User: The target is the antitoxin Xre/MbcA/ParS-like toxin-binding domain-containing protein from Caulobacter henricii.

Target sequence: MRTMSRCMNADLDQAHDAELLLASGRALSGSELASTVQQIADRSGDILGSKEHAYTWLQSHLIPAFGGKTAQQIIAQGWGQAILDYLDELRYGGRG

Starting minibinder: MTTKEIIREARKIYREIRKNRKSKKAEETIAEAEAAGYSPEETDFLLQIEIVLIYYIKAKAKS

Predicted starting complex, target first:
């Protein structure tokens, strides 16, 4: 199935291990996915220039570490909270 | 490991990569973002997200 066409030598086995673990998440419903994608787009639009550009990133940009999956595909496996928590850390800096 | 600790560790790794630029995975991410027309600031965001996803998933899957 997977061939040597994927070159993952630099970020070592850590990225490969994370890719293998994607399926261990909880798959989102369609409405959960849409809501999470919208929240991320809303909160990353300033960084990415616009909400439209944020949606393009989420839906179309392939993330090399995850075998060419988009962020939306990763979010669909239940991992969008990682992105939301990162955005919270950027905005609030760990207020606790 | 808390979410805050996971994200702090990922950002520490990002800072080392930015200084040294020795990670081929990071170079791939940067090259693809530049080819897609992202600014340097946007590219930094994309690299950080990739690293955060890697470390978050590994940490949470072990829990």
């Amino acid at each position: 199935m997977r061939t040597m066409s994927r070159c993952m030598n630099a970020d070592l086995d850590q990225a490969h291990d994370a890719e293998l673990l994607l399926a261990s998440g909880r798959a989102l419903s369609g409405s959960e996915l849409a809501s999470t994608v919208q929240q991320i787009a809303d909160r990353s639009g300033d960084i990415l220039g616009s909400k439209e550009h944020a949606y393009t990133w989420l839906q179309s940009h392939l993330i090399p570490a995850f075998g060419g999956k988009t962020a939306q595909q990763i979010i669909a496996q239940g991992w969008g909270q990682a992105i939301l928590d990162y955005l919270d850390e950027l905005r609030y800096g760990g207020r606790g | 490991m808390t979410t805050k600790e996971i994200i702090r560790e990922a950002r520490k790794i990002y800072r080392e990569i930015r200084k040294n630029r020795k990670s081929k995975k990071a170079e791939e991410t940067i090259a693809e973002a530049e080819a897609a027309g992202y600014s340097p600031e946007e590219t930094d965001f994309l690299l950080q997200i990739e690293i955060v996803l890697i470390y978050y998933i590994k940490a949470k899957a072990k829990s």

All structures and binding outcomes here are computed, not measured.

What do Lys4Val, Glu32Asp and Tyr56Trp do to the binder?

Model: Predicted binding is about unchanged, so the starting design remains the incumbent. Trp56 still rests against target Trp79, Gln81 and Ala82 but loses tyrosine's hydrogen bond to Asp85, suggesting that bond is dispensable. Asp32 loosens contact with target Pro64, and position 4 was marginal already.

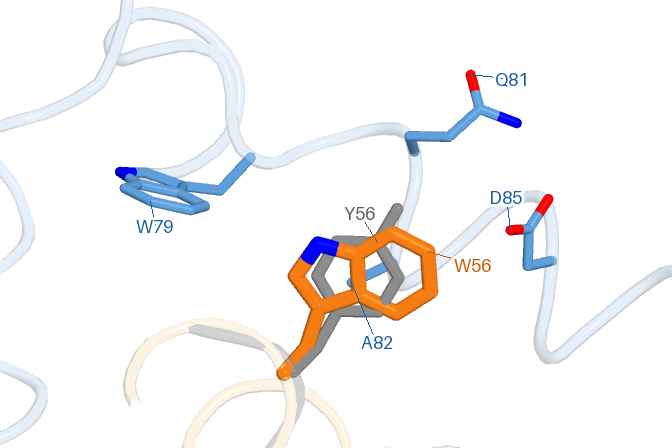
Tyr56Trp beside target Trp79 and Asp85, with the old side chain gray, the new orange and target residues blue. Throughout, dashed lines are the polar contacts of just the one model drawn; a bond that most other predictions lack is treated as absent in the text.

User: What about Glu42Lys, Leu53Asn and Tyr55Lys?

Model: They are predicted to weaken binding greatly. No reliable bound arrangement emerges, so the new contacts are unknown. Leu53 sat among target Phe66, Ile74 and Ile83, a hydrophobic patch that probably suits polar asparagine badly, though either lysine could share the blame.

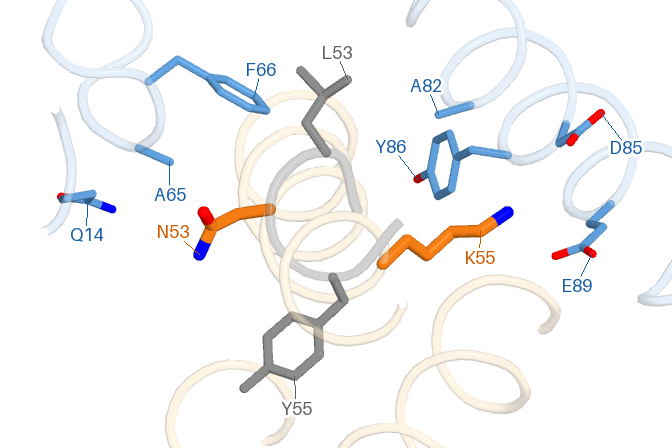
Leu53Asn and Tyr55Lys with target Gln14, Phe66 and Tyr86.

User: And Ala26Gly, Tyr56Phe and Ala61Leu?

Model: This design comes out behind in the prediction. Phe56 keeps only target Ala82 among its former partners, while Leu61 still meets target Leu21. Gly26 hardly reaches the target and may loosen the binder's second helix.

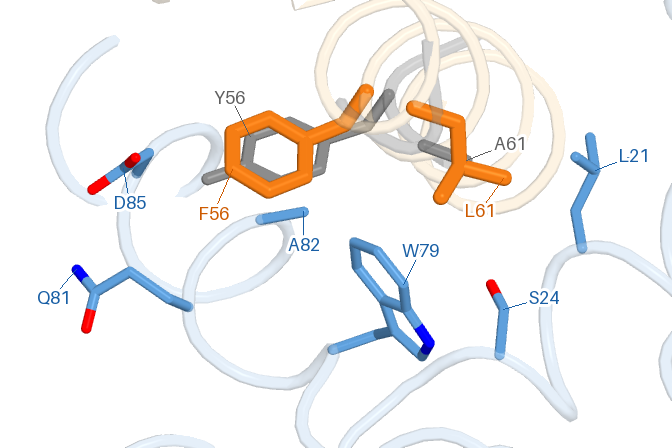
Tyr56Phe and Ala61Leu with target Leu21, Trp79 and Ala82.

User: How do Gln48Asn, Lys60Ile and Ala61Pro fare?

Model: They make a poorer predicted binder. Asn48 touches target Tyr86 without glutamine's hydrogen bond, and Ile60 stays against target Trp79. Pro61 loses target Leu21 and, lacking a backbone NH, may fray the end of the binder's third helix.

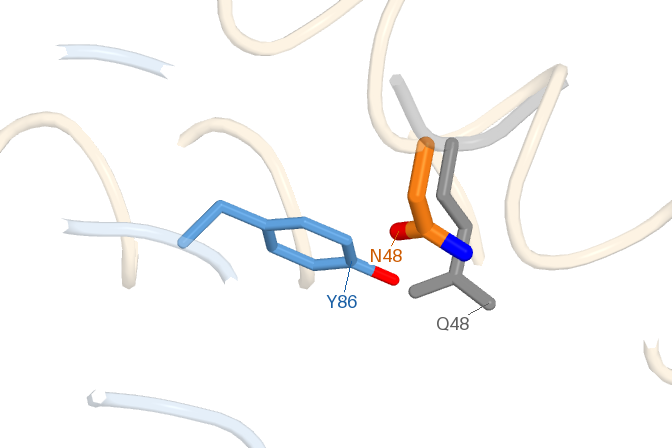
Gln48Asn beside target Tyr86.

User: What happens with Arg11Tyr, Leu53Tyr and Lys60Phe?

Model: They are predicted to destabilize the complex severely, and the binder cannot be placed with confidence. Tyrosine may be too large or polar for leucine's place beside target Phe66. However, Arg11 and Lys60 touched target Tyr86 and Trp79, so their replacement could also matter.

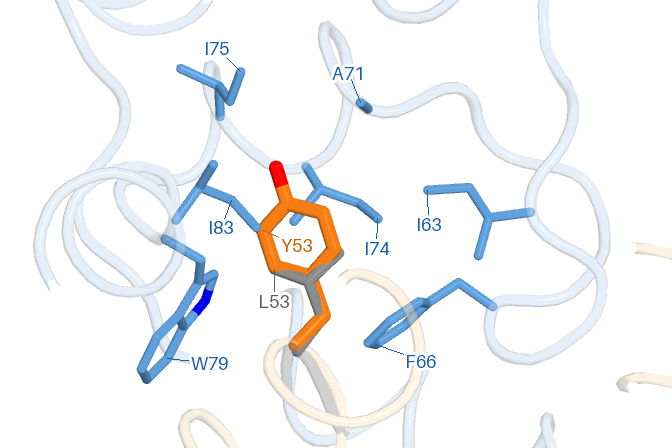
Leu53Tyr among target Phe66, Ile74 and Ile83.

User: And Phe45Met, Ile57Ala and Lys58Tyr?

Model: These are predicted to impair binding. Met45 loses the ring's contacts with target Ile47 and Leu87, and little Ala57 no longer reaches target Ala18, Phe66 or Trp79. Tyr58 trades a salt bridge with target Asp17 for a hydrogen bond to Gln14's backbone. Thinner hydrophobic packing is a plausible cost.

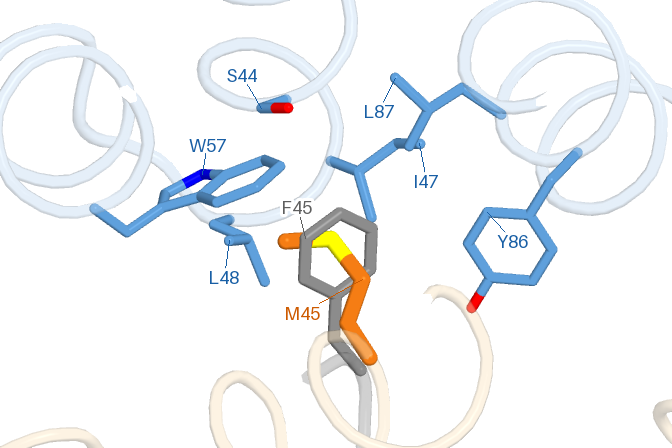
Phe45Met among target Ile47, Leu48, Trp57 and Leu87.

User: What about Glu28Gln and Gln48Met?

Model: The pair is predicted to strengthen binding, and this design becomes the incumbent. Gln28 settles against target Pro64, which glutamate only grazed. Met48 gives up the hydrogen bond to target Tyr86 but stays against it, perhaps because a flexible nonpolar chain suits the aromatic ring. Neither mutation can be credited alone.

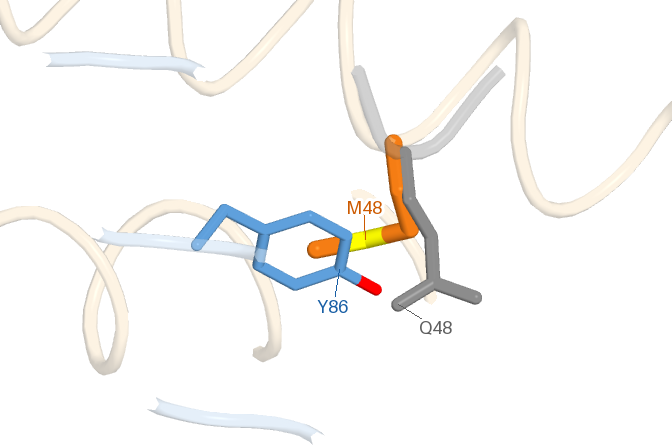
Gln48Met beside target Tyr86.

User: On that incumbent, what do Glu42His, Tyr56His and Ile57Trp do?

Model: The result is a poorer predicted binder. His42 retains target Leu48, but His56 loses target Gln81 and the hydrogen bond to Asp85. Trp57 keeps target Leu21 and Trp79 while losing Ala18 and Phe66, suggesting its broad ring cannot sit where isoleucine does.

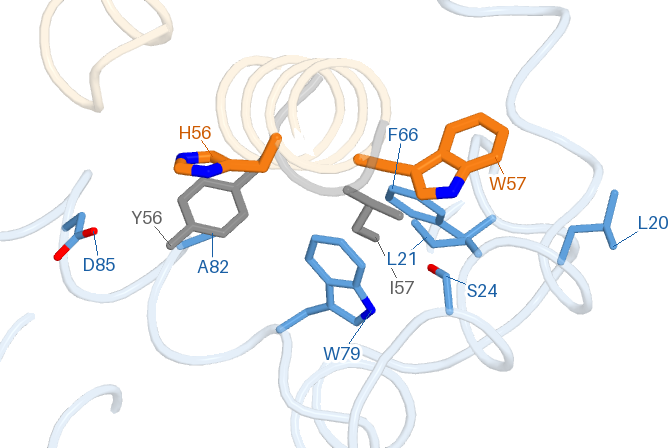
Ile57Trp and Tyr56His with target Leu21, Phe66, Trp79 and Asp85.

User: And Glu16Lys, Ala26Gln and Tyr55Arg?

Model: In the prediction, they come out behind. Arg55 hydrogen-bonds to target Gln14, which the incumbent's tyrosine only brushes, and positions 16 and 26 have no consistent partner before or after. The contacts do not explain the decline.

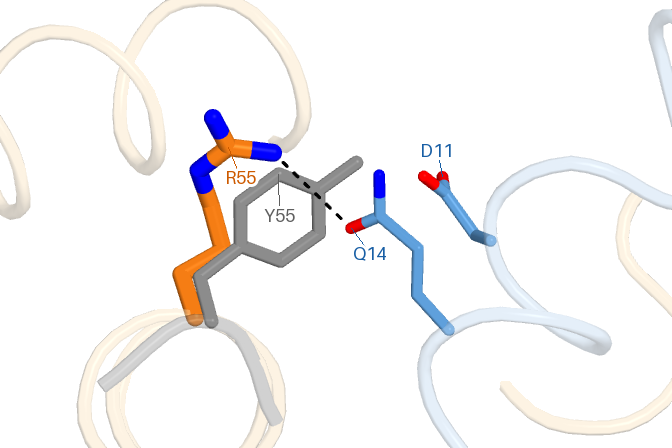
Tyr55Arg near target Asp11 and Gln14.

User: How about Ala33Lys, Tyr38Gln and Glu42Gln?

Model: These are predicted to weaken binding. Gln42 adds a hydrogen bond to target Leu48's backbone, but Gln38 loses tyrosine's packing on target His61, and Lys33 loses a faint contact there. Removing the aromatic ring may outweigh the new bond.

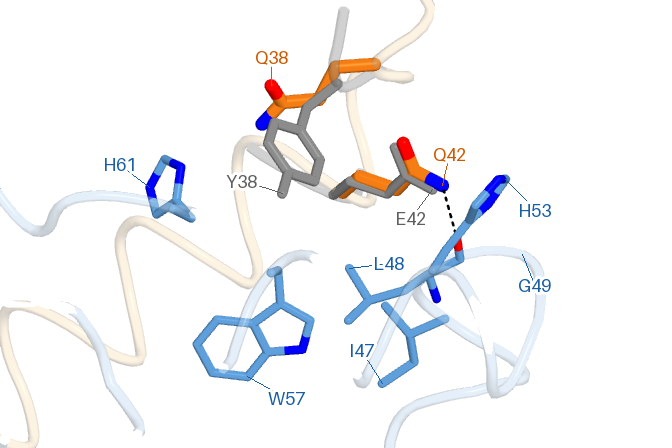
Glu42Gln and Tyr38Gln with target Leu48, His53 and His61.

User: What of Ile49Phe and Ala61Tyr?

Model: That design comes out far behind in the prediction. Phe49 keeps target Trp57 and Ile83 but exchanges Tyr86 for Ile63, while Tyr61 exchanges target Trp79 for Ser24. Binder Val52 also leaves target Ala82, so the larger rings may displace the helix.

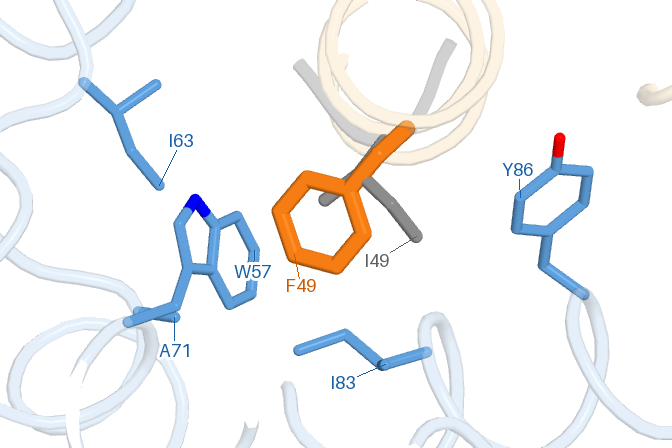
Ile49Phe among target Trp57, Ile63, Ile83 and Tyr86.

User: And Lys12Arg, Glu42Gln and Ile54Val?

Model: Together they are predicted to improve binding, and all carry forward. Gln42 stays against target Leu48 and hydrogen-bonds to Ile47's backbone; its amide offers a donor that glutamate lacks. Smaller Val54 keeps target Ala15, Ala18 and Phe66, trading Gln14 and Ala65 for Leu12. Position 12 of the binder stays off the interface. Glu42Gln also appears in a losing design, so it guarantees nothing.

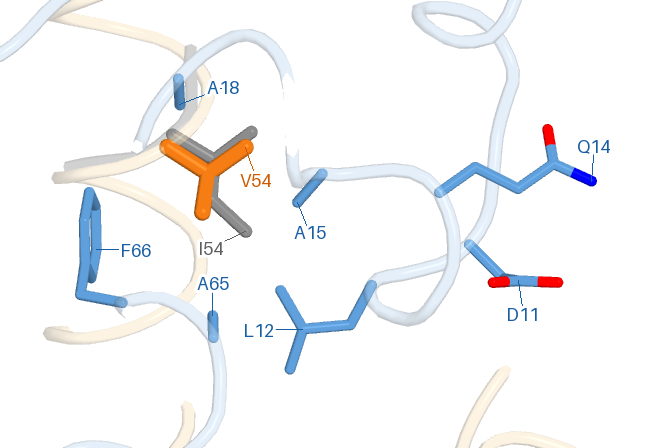
Ile54Val among target Leu12, Ala15, Ala18 and Phe66.

User: From there, what do Ile13Thr, Glu32Gln and Leu46Ile do?

Model: They are predicted to stabilize the complex, giving a new incumbent. Gln32 keeps target His61 and adds packing and a backbone hydrogen bond with Leu62, again pairing an amide with main chain. Ile46 adds target His61 to Leu48 and Trp57, and binder Glu50 now hydrogen-bonds to that histidine instead of target Ala65. With Thr13 peripheral, a closer fit around this target loop is the likely explanation.

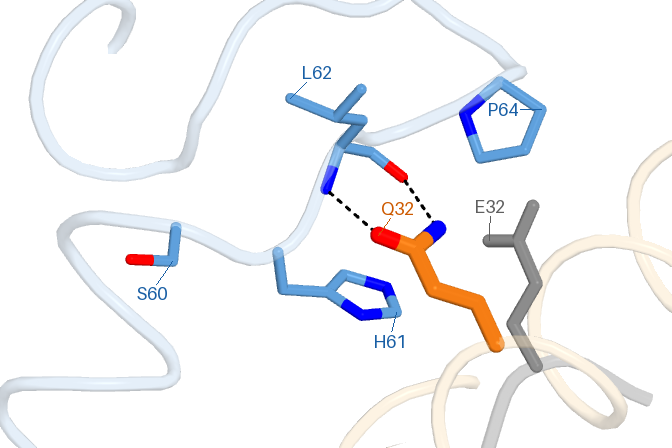
Glu32Gln beside target His61, Leu62 and Pro64.

User: What about Ala26Val, Ile46Ala and Lys58Gly?

Model: This is a much poorer predicted binder. Ala46 keeps target Trp57 but loses Leu48 and His61. Gly58 removes the salt bridge to target Asp17 and may make the helix less stable. Val26 has no lasting contact, so the truncations are the likelier causes.

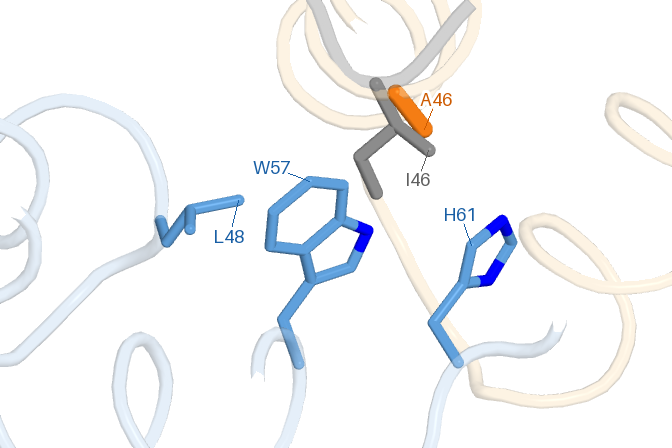
Ile46Ala with target Leu48, Trp57 and His61.

User: And Thr13Phe, Tyr38Ile and Gln42Met?

Model: They are predicted to impair binding sharply. Phe13 gains packing on target Asp11 and Leu12, Ile38 meets target His61, and Met42 reaches target His53 and Trp57. Yet the nonpolar replacements cannot reproduce the hydrogen bonds from Tyr38 and Gln42 to the target's backbone, and the new packing apparently fails to compensate.

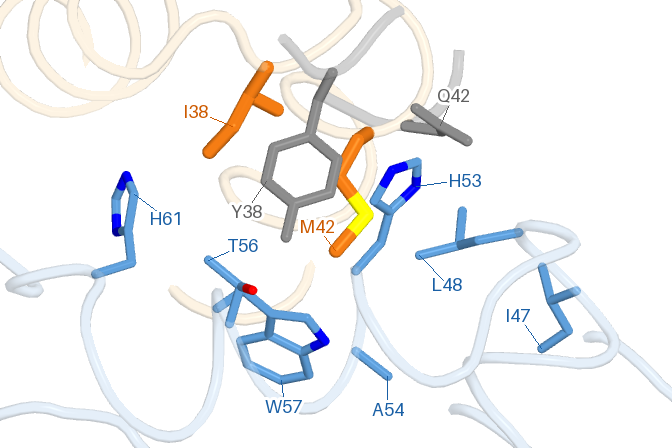
Gln42Met and Tyr38Ile with target Ile47, Leu48, His53 and Trp57.

User: How do Ile46Tyr, Leu53Ala and Val54Met fare?

Model: The prediction puts them far behind. Tyr46 retains only target Trp57, Ala53 loses target Ile74 and Ile83, and Met54 shifts from target Ala18 and Phe66 toward Asp11 and Leu12. The hydrophobic center of the interface probably no longer matches in shape.

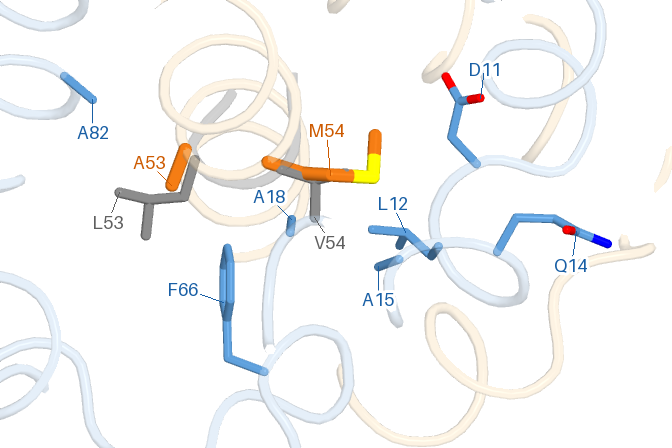
Val54Met and Leu53Ala with target Leu12, Ala15, Ala18 and Phe66.

User: What about Phe45Ser, Leu53Phe and Ala61Ile?

Model: They are predicted to destabilize the complex. Phe53 keeps leucine's partners and adds target Ile63, Ala71 and Ala82, while Ile61 swaps target Trp79 for Ser24. Ser45 retains only target Ile47 from a broad, mostly hydrophobic patch. That loss could mask a tolerated Phe53.

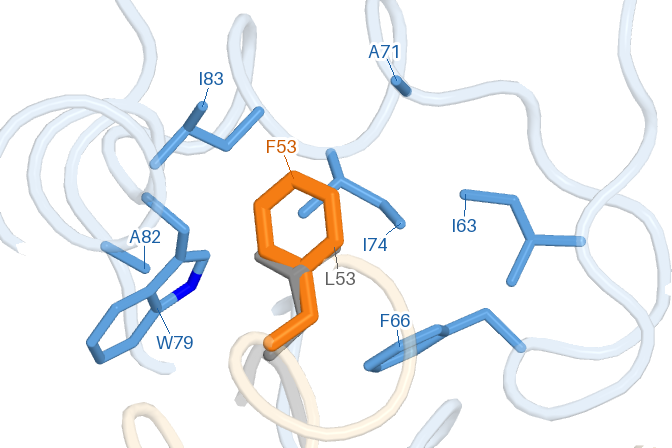
Leu53Phe among target Ile63, Phe66, Ile74 and Ile83.

User: Which design is best overall, and what does this target want?

Model: The best carries Lys12Arg, Ile13Thr, Glu28Gln, Glu32Gln, Glu42Gln, Leu46Ile, Gln48Met and Ile54Val. It is a far better predicted binder than the start, with a confidently modelled interface.

Its sequence: MTTKEIIREARRTYREIRKNRKSKKAEQTIAQAEAAGYSPEQTDFILMIEIVLVYYIKAKAKS

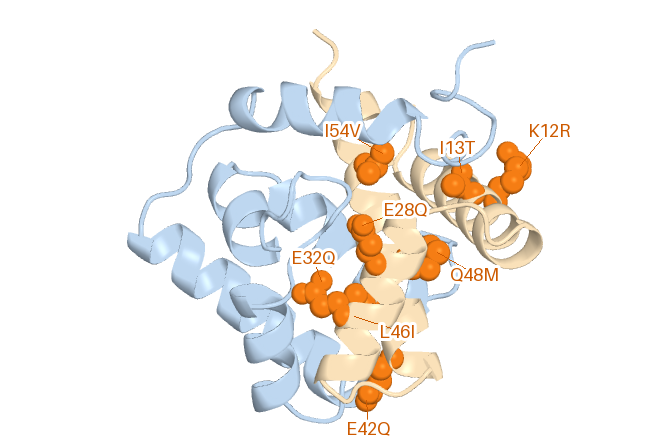
The final complex, with the target pale blue, the binder pale orange and mutated side chains as orange spheres.

The predictions favor a third helix with well-fitted hydrophobic side chains, although grouped mutations make each preference an inference. Binder Phe45, Ile46 and Ile49 cover the area around target Trp57, Met48 lies against target Tyr86, and binder Leu53, Val54 and Ile57 surround target Phe66. Tyrosine or tryptophan at 56 suits target Trp79, and lysine at 58 pairs with target Asp17.

Around that center, they favor glutamine over glutamate at binder positions 28, 32 and 42, and tyrosine at 38, with the latter three hydrogen-bonding to the target's backbone. They disfavor nonpolar replacements at 38 and 42, small residues at 45, 46, 53 or 57, polar groups at 53, bulky rings at 49 or 57, and glycine or proline within the helices.